# Fitting a minibinder to acetate kinase

The surface this binder covers on acetate kinase from Enterococcus diestrammenae is made mostly of strands and loops, with a short, positively charged helical stretch. It mixes hydrophobic side chains with serines, threonines, glutamates, arginines and exposed backbone. All structures here are predicted, and every binding outcome is inferred from them rather than measured.

Target sequence, possibly a single domain of the protein: MPGTPQSYHLADLLDYHEGQIASRSLKKRFGTKLPVTLLALAQGETISAEESPLIKIIQVLEGQLEVTSETDSWLLNAGDCLPLPVNYRHSLKAVTNCKILQTENEPTIKE

Starting minibinder, 83 residues: GLLEELKKHGYKARYWVNKPPSKPDGPETFLFIRILGLDLDYKEKNEVADEVKSIAKKFLKENLPKEEYEPINVFIEIRKDLN

Structure prediction before any mutation:
Amino acid sequence: MPGTPQSYHLADLLDYHEGQIASRSLKKRFGTKLPVTLLALAQGETISAEESPLIKIIQVLEGQLEVTSETDSWLLNAGDCLPLPVNYRHSLKAVTNCKILQTENEPTIKE
Amino acid sequence: GLLEELKKHGYKARYWVNKPPSKPDGPETFLFIRILGLDLDYKEKNEVADEVKSIAKKFLKENLPKEEYEPINVFIEIRKDLN
Repeated sequence: MPGTPQSYHLADLLDYHEGQIASRSLKKRFGTKLPVTLLALAQGETISAEESPLIKIIQVLEGQLEVTSETDSWLLNAGDCLPLPVNYRHSLKAVTNCKILQTENEPTIKE
Repeated sequence: GLLEELKKHGYKARYWVNKPPSKPDGPETFLFIRILGLDLDYKEKNEVADEVKSIAKKFLKENLPKEEYEPINVFIEIRKDLN
């Protein structure tokens, strides 16, 4: 059996690496079937051509992240959350050093 | 290797890997590929990133057993400079 539930300060679970992007999967630790991913992006780092067949929820834990799609862009600060629909192509850019949590979830079924 | 495959397609690249820690976090590995020296707009970056992901995934399937390549997540970064 898993032990007693434990709280986490997510930003402490991953450190920045200068000139790189660091990442950590929490899927096994949290016991989820779907991805739970921490990312630490050094200022100026980007990730291109991202999308998911699932609903992707981006939460900024610290710093400032820009999310860009073909038609829109968002500037997200700590505490901000951006849910993206399935198959929504986007890119990420760390405006400052930033840490984010990405989770993926099943879409609701249309009636 | 991977850099040679990317070079065959005209790409200068670097990469690094974030491996799962020894603690209870899952087996998933993250492969970051940085493509260098390209000044591209959003649409062009998507096209290059899609091609690079395809090349990388094929390379991984050809060179690693299934239990090793299947949990690899590939992320693409495209930079104007050569860093």

Each candidate makes one substitution in the reference, meaning the best design so far, which at first is the starting binder.

## 1. E77K

Binder E77, on strand 3, rests against target E45 and T46 and hydrogen-bonds to the T46 backbone, with its negative charge near that of E45. Should we worry that E77K might wreck binding?

Yes, binding is predicted to worsen greatly. The candidate cannot be placed reliably on the target, so no contacts explain the result. Setting a positive charge opposite a negative one does not guarantee a gain.

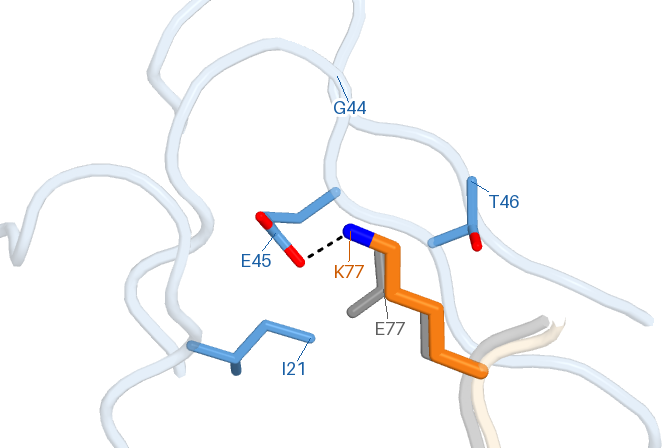
E77K with target I21, G44, E45 and T46, showing the old side chain in gray, the new one in orange and target residues in blue. These views use one predicted model apiece and draw its polar contacts as dashes; a bond that most other predictions lack is treated as absent in the text.

## 2. A49R

Binder A49, on helix 2, sits against target S48. What does A49R do to binding?

It severely impairs predicted binding. The arginine hydrogen-bonds to the backbone of target A49 and forms a salt bridge with target E50, but binder K53 loses those same interactions. The new charge also lies near target R89, so the arginine probably displaces a useful neighbour while adding repulsion.

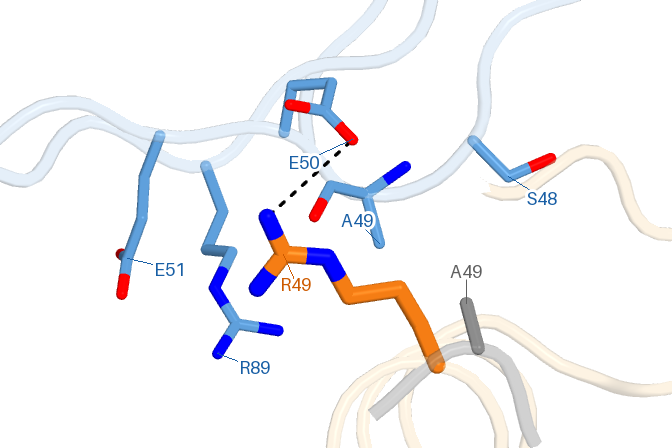
A49R with target S48, A49, E50 and R89.

## 3. F30T

Binder F30, on strand 2, lies across target S23, R24, S25 and T37. Where does F30T land relative to the reference?

It is predicted to be on par. Threonine gives up the ring's packing and hydrogen-bonds to target S23. Either that bond compensates, or the packing contributes little.

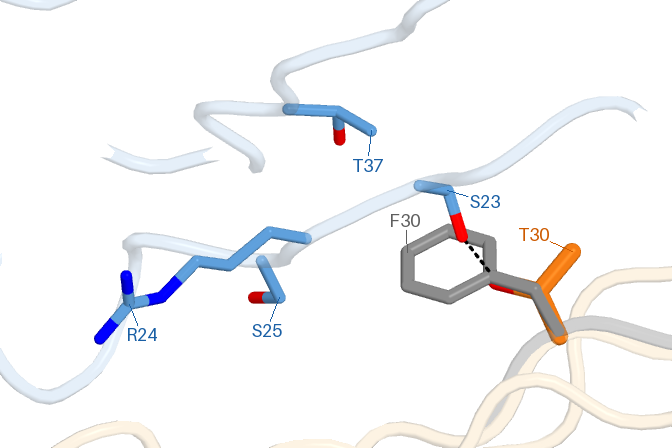
F30T with target S23, R24, S25 and T37.

## 4. F30V

The reference still has F30 spread over the same target patch. Is binding lost with F30V?

No, the prediction is that it is preserved. Valine only grazes target S23, and the salt bridge from binder E28 to target K27 disappears. Since valine lacks threonine's hydroxyl and fares similarly, the simpler inference is that the ring is dispensable.

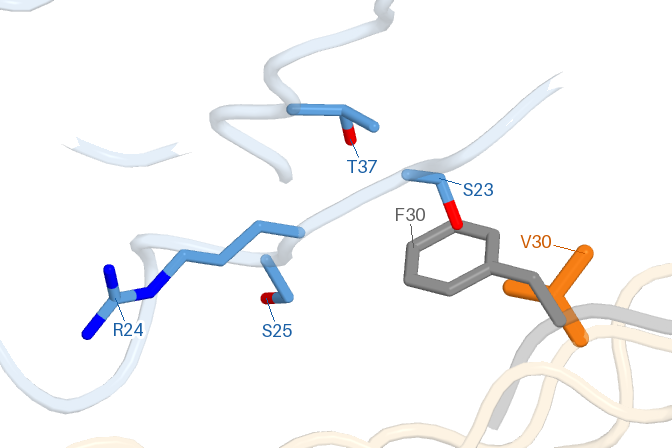
F30V beside target S23, R24, S25 and T37.

## 5. G26Y

Binder G26 sits in a loop, just brushing target K28. Is there reason to fear that G26Y spoils binding?

No, it seems to leave predicted binding alone. Tyrosine finds no lasting partner. Binder P27 settles against target K28 while binder E28 loses its salt bridge to target K27, changes that may offset each other.

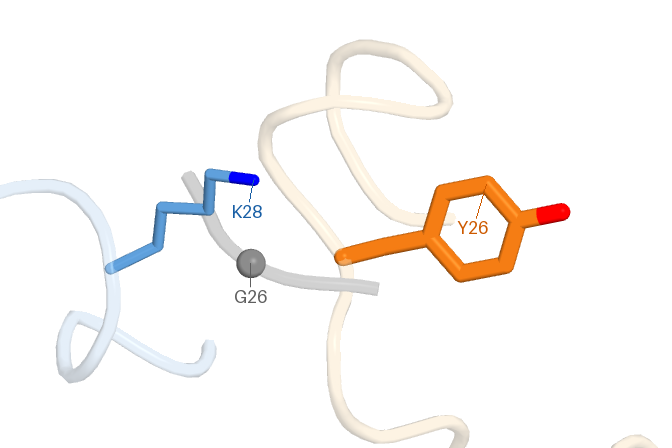
G26Y with target K28.

## 6. E77Q

Binder E77 hydrogen-bonds to the backbone of target T46 while lying close to the like charge of target E45. How does E77Q affect binding?

It enhances predicted binding, and this candidate becomes the reference. Glutamine keeps the backbone bond and adds a hydrogen bond to target E45. A neutral amide of nearly the same shape likely relieves repulsion without disturbing the fit. Lysine also removes the negative charge, but its different length and hydrogen bonding may not suit the site.

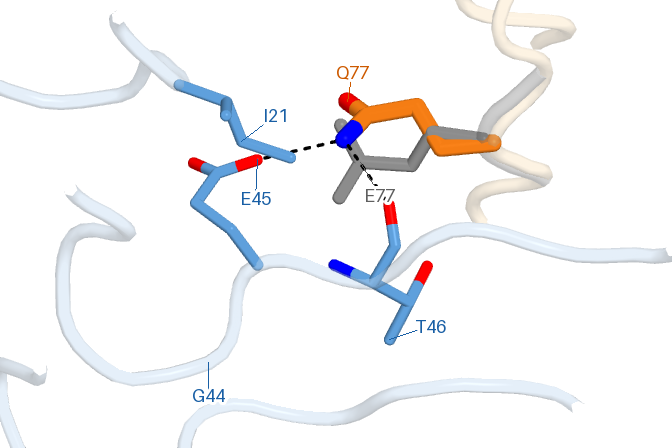
E77Q with target I21, G44, E45 and T46.

## 7. K23Q

Binder K23, in a loop, makes only glancing contact with target K28. Where does K23Q stand against the reference, which now carries E77Q?

The two are level in the prediction. Glutamine merely brushes target R29, suggesting that removing a positive charge near this basic stretch is not enough to help at this position.

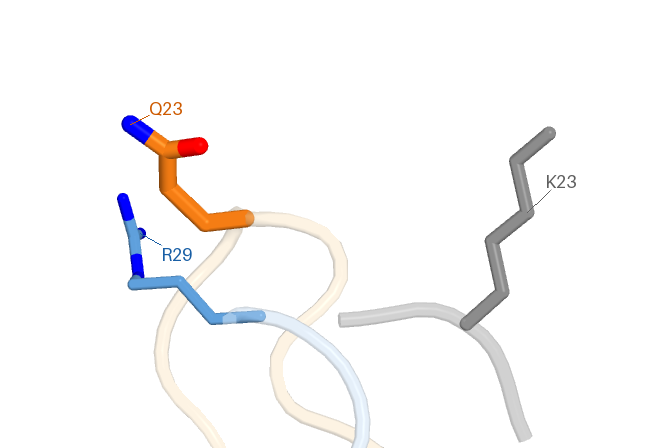
K23Q near target R29, with the old binder laid onto the new pose.

## 8. K53R

Binder K53, on helix 2, forms a salt bridge with target E50 and a hydrogen bond to the backbone of target A49. Does K53R cost any binding?

No, modelled binding holds steady. Arginine reproduces both interactions, so either long, positive side chain appears able to do the job. With no gain, the reference keeps lysine.

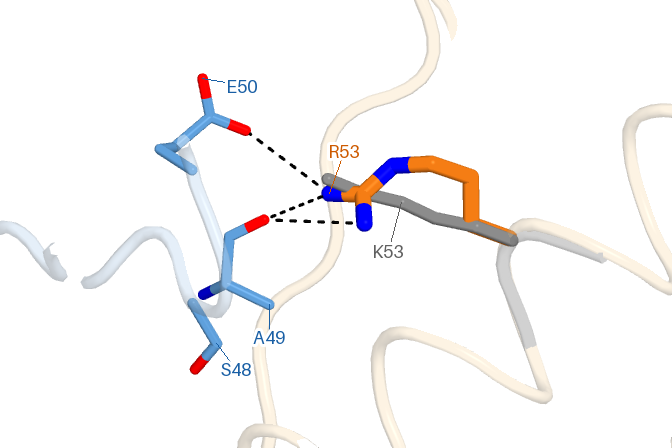
K53R with target S48, A49 and E50.

## 9. R34N

Binder R34, on strand 2, hydrogen-bonds to the backbone of target G19 and pairs with target E45. Should we be concerned about R34N?

Yes, binding is expected to weaken. Asparagine makes no stable contact, and binder W16 and N18 lose their bonds to the backbone of target I21 and S23, respectively. Arginine's reach and charge probably help hold this part of the binder in place.

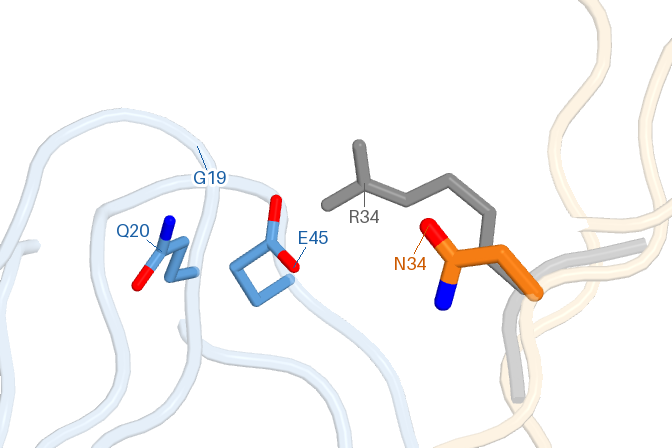
R34N with target G19, Q20 and E45.

## 10. N46F

Binder N46, on helix 2, nestles against target A49 and R89. What happens to binding with N46F?

It is predicted to suffer. The ring keeps those neighbours and also reaches target E50 and H90. However, binder K53 loses its bond to the target backbone, and binder R79 loses its salt bridge to target E45. The added bulk may shift the binder, so that more local contact yields a poorer overall fit.

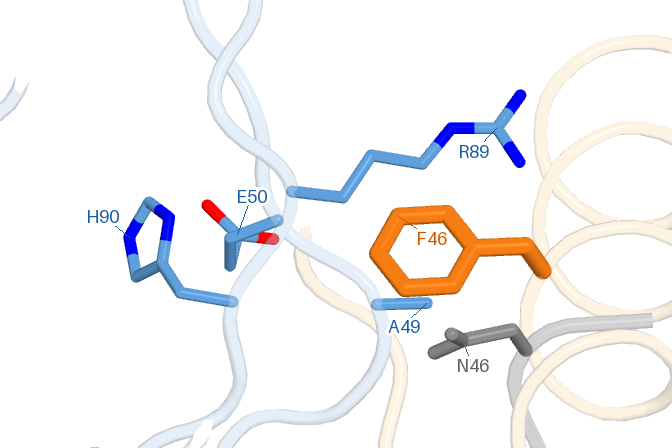
N46F with target A49, E50, R89 and H90.

## 11. R79N

Binder R79, on strand 3, forms a salt bridge with target E45. How does R79N compare with the reference?

It comes out about equal in predicted binding. The bridge is gone, and asparagine only skims target T46. Binder R34 and Q77 also engage target E45, which may make this bridge redundant.

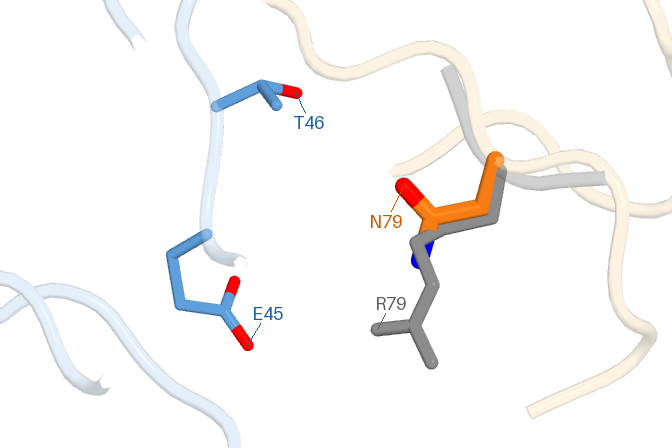
R79N with target E45 and T46.

## 12. K53M

Binder K53 links helix 2 to target E50 and the backbone of target A49. Is binding lost with K53M?

Yes, predicted binding declines. Methionine has no persistent target contact, and binder N46 slips off target A49. Arginine is tolerated here while this uncharged side chain of roughly lysine's size is not, so the charged, hydrogen-bonding tip is probably what matters.

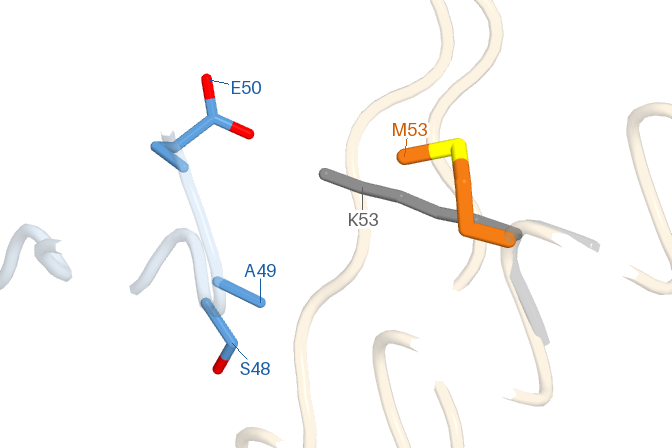
K53M beside target S48, A49 and E50.

## 13. F32L

Binder F32, on strand 2, presses against target I21 and S23. Should we worry about F32L?

Yes, binding is predicted to worsen. Leucine keeps contact with target I21 but not S23, and binder W16 and N18 lose hydrogen bonds to the target backbone, much as with R34N. The larger, flat ring may support the seating of strand 1.

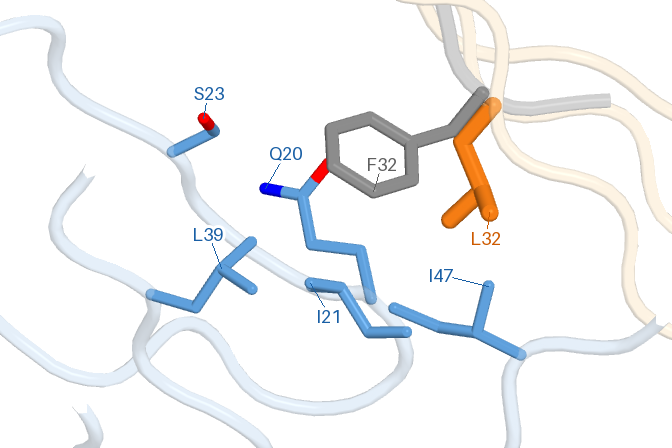
F32L with target Q20, I21, S23, L39 and I47.

## 14. F30Y

Binder F30 covers target S23, R24, S25 and T37 from strand 2. What does adding a hydroxyl through F30Y do?

It leaves computed binding essentially unchanged. Tyrosine covers the same residues, and binder K23 gains a backbone hydrogen bond to target K28. Together with threonine and valine, this points to a permissive position.

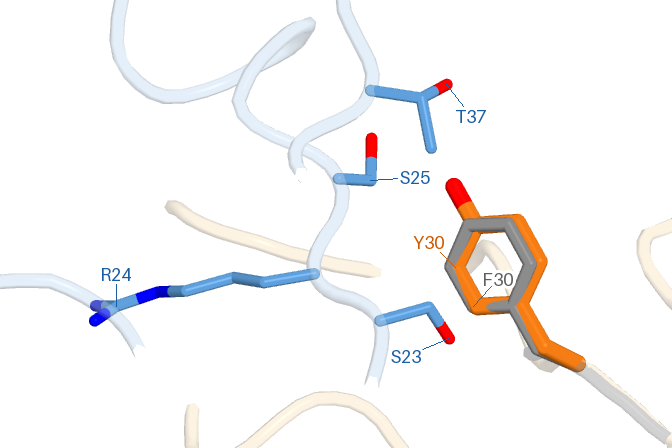
F30Y with target S23, R24, S25 and T37.

## 15. E47K

Binder E47, on helix 2, has no consistent partner on the target. Where does E47K fall relative to the reference?

It is predicted to be on par. Lysine finds no partner either, so the charge reversal probably lies too far from the target to matter.

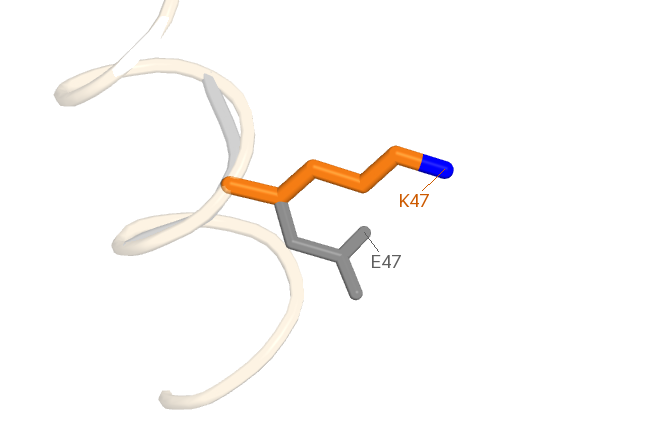
E47K, with no target residue close enough to be drawn.

## 16. Y42G

Binder Y42, on helix 2, lies against target T68, S69 and E70 and hydrogen-bonds to the backbone of target R89. Does Y42G give up binding?

Yes, predicted binding falls sharply. Glycine keeps none of these contacts, and binder N46, K53 and R79 each lose an interaction too. Tyrosine likely anchors this part of the interface, although glycine's tendency to destabilize helices could also contribute.

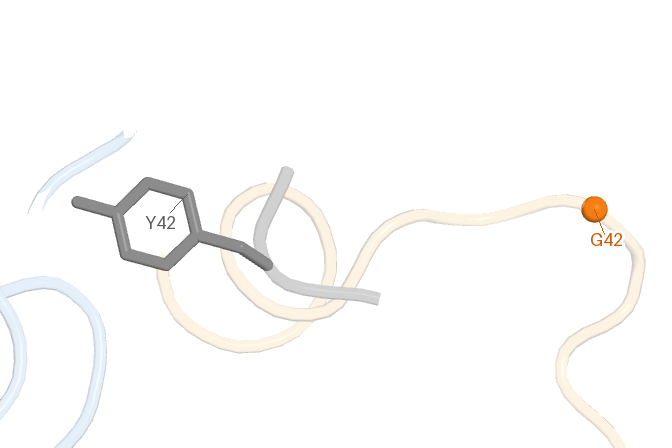
Y42G, with the old binder laid onto the new pose and no target residue near enough to be drawn.

## 17. K23Y

Binder K23 only just reaches target K28 from its loop. Is K23Y cause for concern?

No, it appears to leave modelled binding as it is. Tyrosine makes a similarly faint contact with target K28. As with glutamine, the side chain seems too loosely engaged for its identity to count.

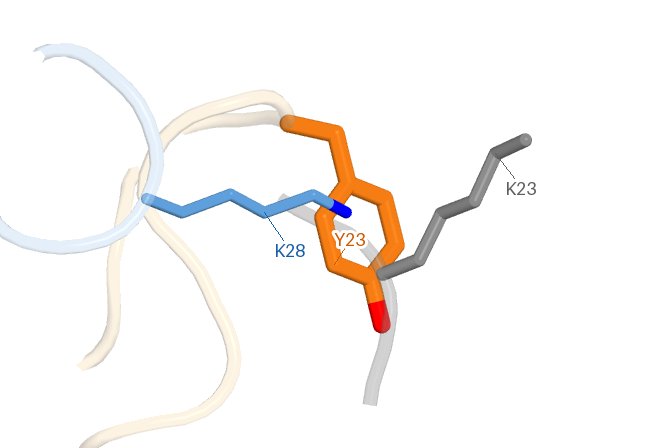
K23Y near target K28, with the old binder superposed on the new pose.

## 18. P24E

Binder P24, in the same loop, makes no sustained contact with the target. What does P24E do to binding?

It enhances predicted binding, and this candidate becomes the reference. Glutamate forms a salt bridge with target R29, binder P21 gains packing against target R24, and binder K23 makes a backbone hydrogen bond to target K28. The negative charge probably complements this basic stretch, and removing proline may also let the loop adjust.

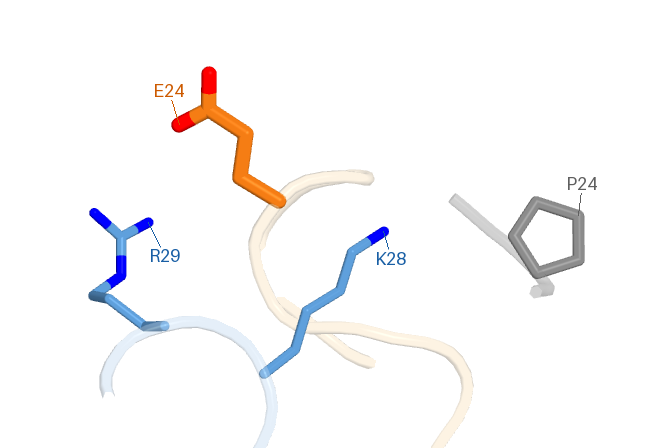
P24E near target K28 and R29, with the old binder laid onto the new pose.

## The resulting design

The best design overall carries P24E/E77Q. It is predicted to bind far better than the starting binder, and its interface is modelled with confidence.

Final sequence: GLLEELKKHGYKARYWVNKPPSKEDGPETFLFIRILGLDLDYKEKNEVADEVKSIAKKFLKENLPKEEYEPINVFIQIRKDLN

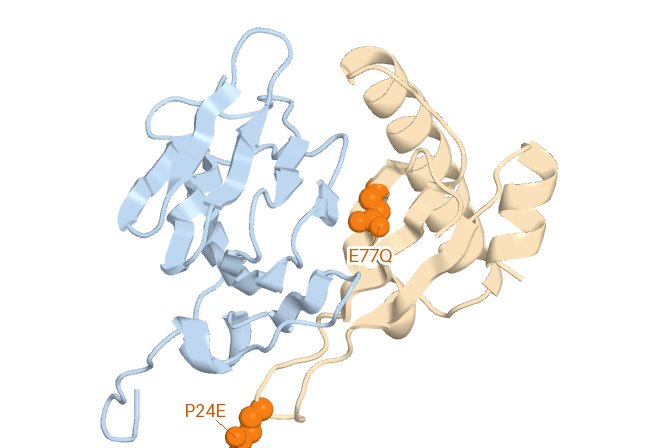
The whole final complex, with the target in pale blue, the binder in pale orange and the P24E/E77Q side chains as orange spheres.

## What this target wants from a binder

The predictions favor charges matched to each patch of the surface. Acidic binder loop residues E24, D25 and E28 meet the target's basic R24, K27 and R29, and binder D50 pairs with target R89. The target's E45 and E50 are best served by long, positive side chains that also bond to its backbone: arginine at binder position 34, and lysine or arginine at 53. At binder position 77, neutral glutamine is favored over both glutamate and lysine.

For packing, the predictions favor keeping the aromatic rings of binder Y42 and F32. Binder W16, N18, F75 and I76 also line the interface, though no candidate tests them directly. Binder positions 23, 26, 30, 47 and 79 tolerate the substitutions tried, without benefiting from them.

The predictions argue against shrinking binder residues 32, 34 or 42, removing the charge at 53, or placing lysine at 77. They also favor keeping binder positions 46 and 49 small, since the larger side chains tried there gain contacts at the expense of those their neighbours already make.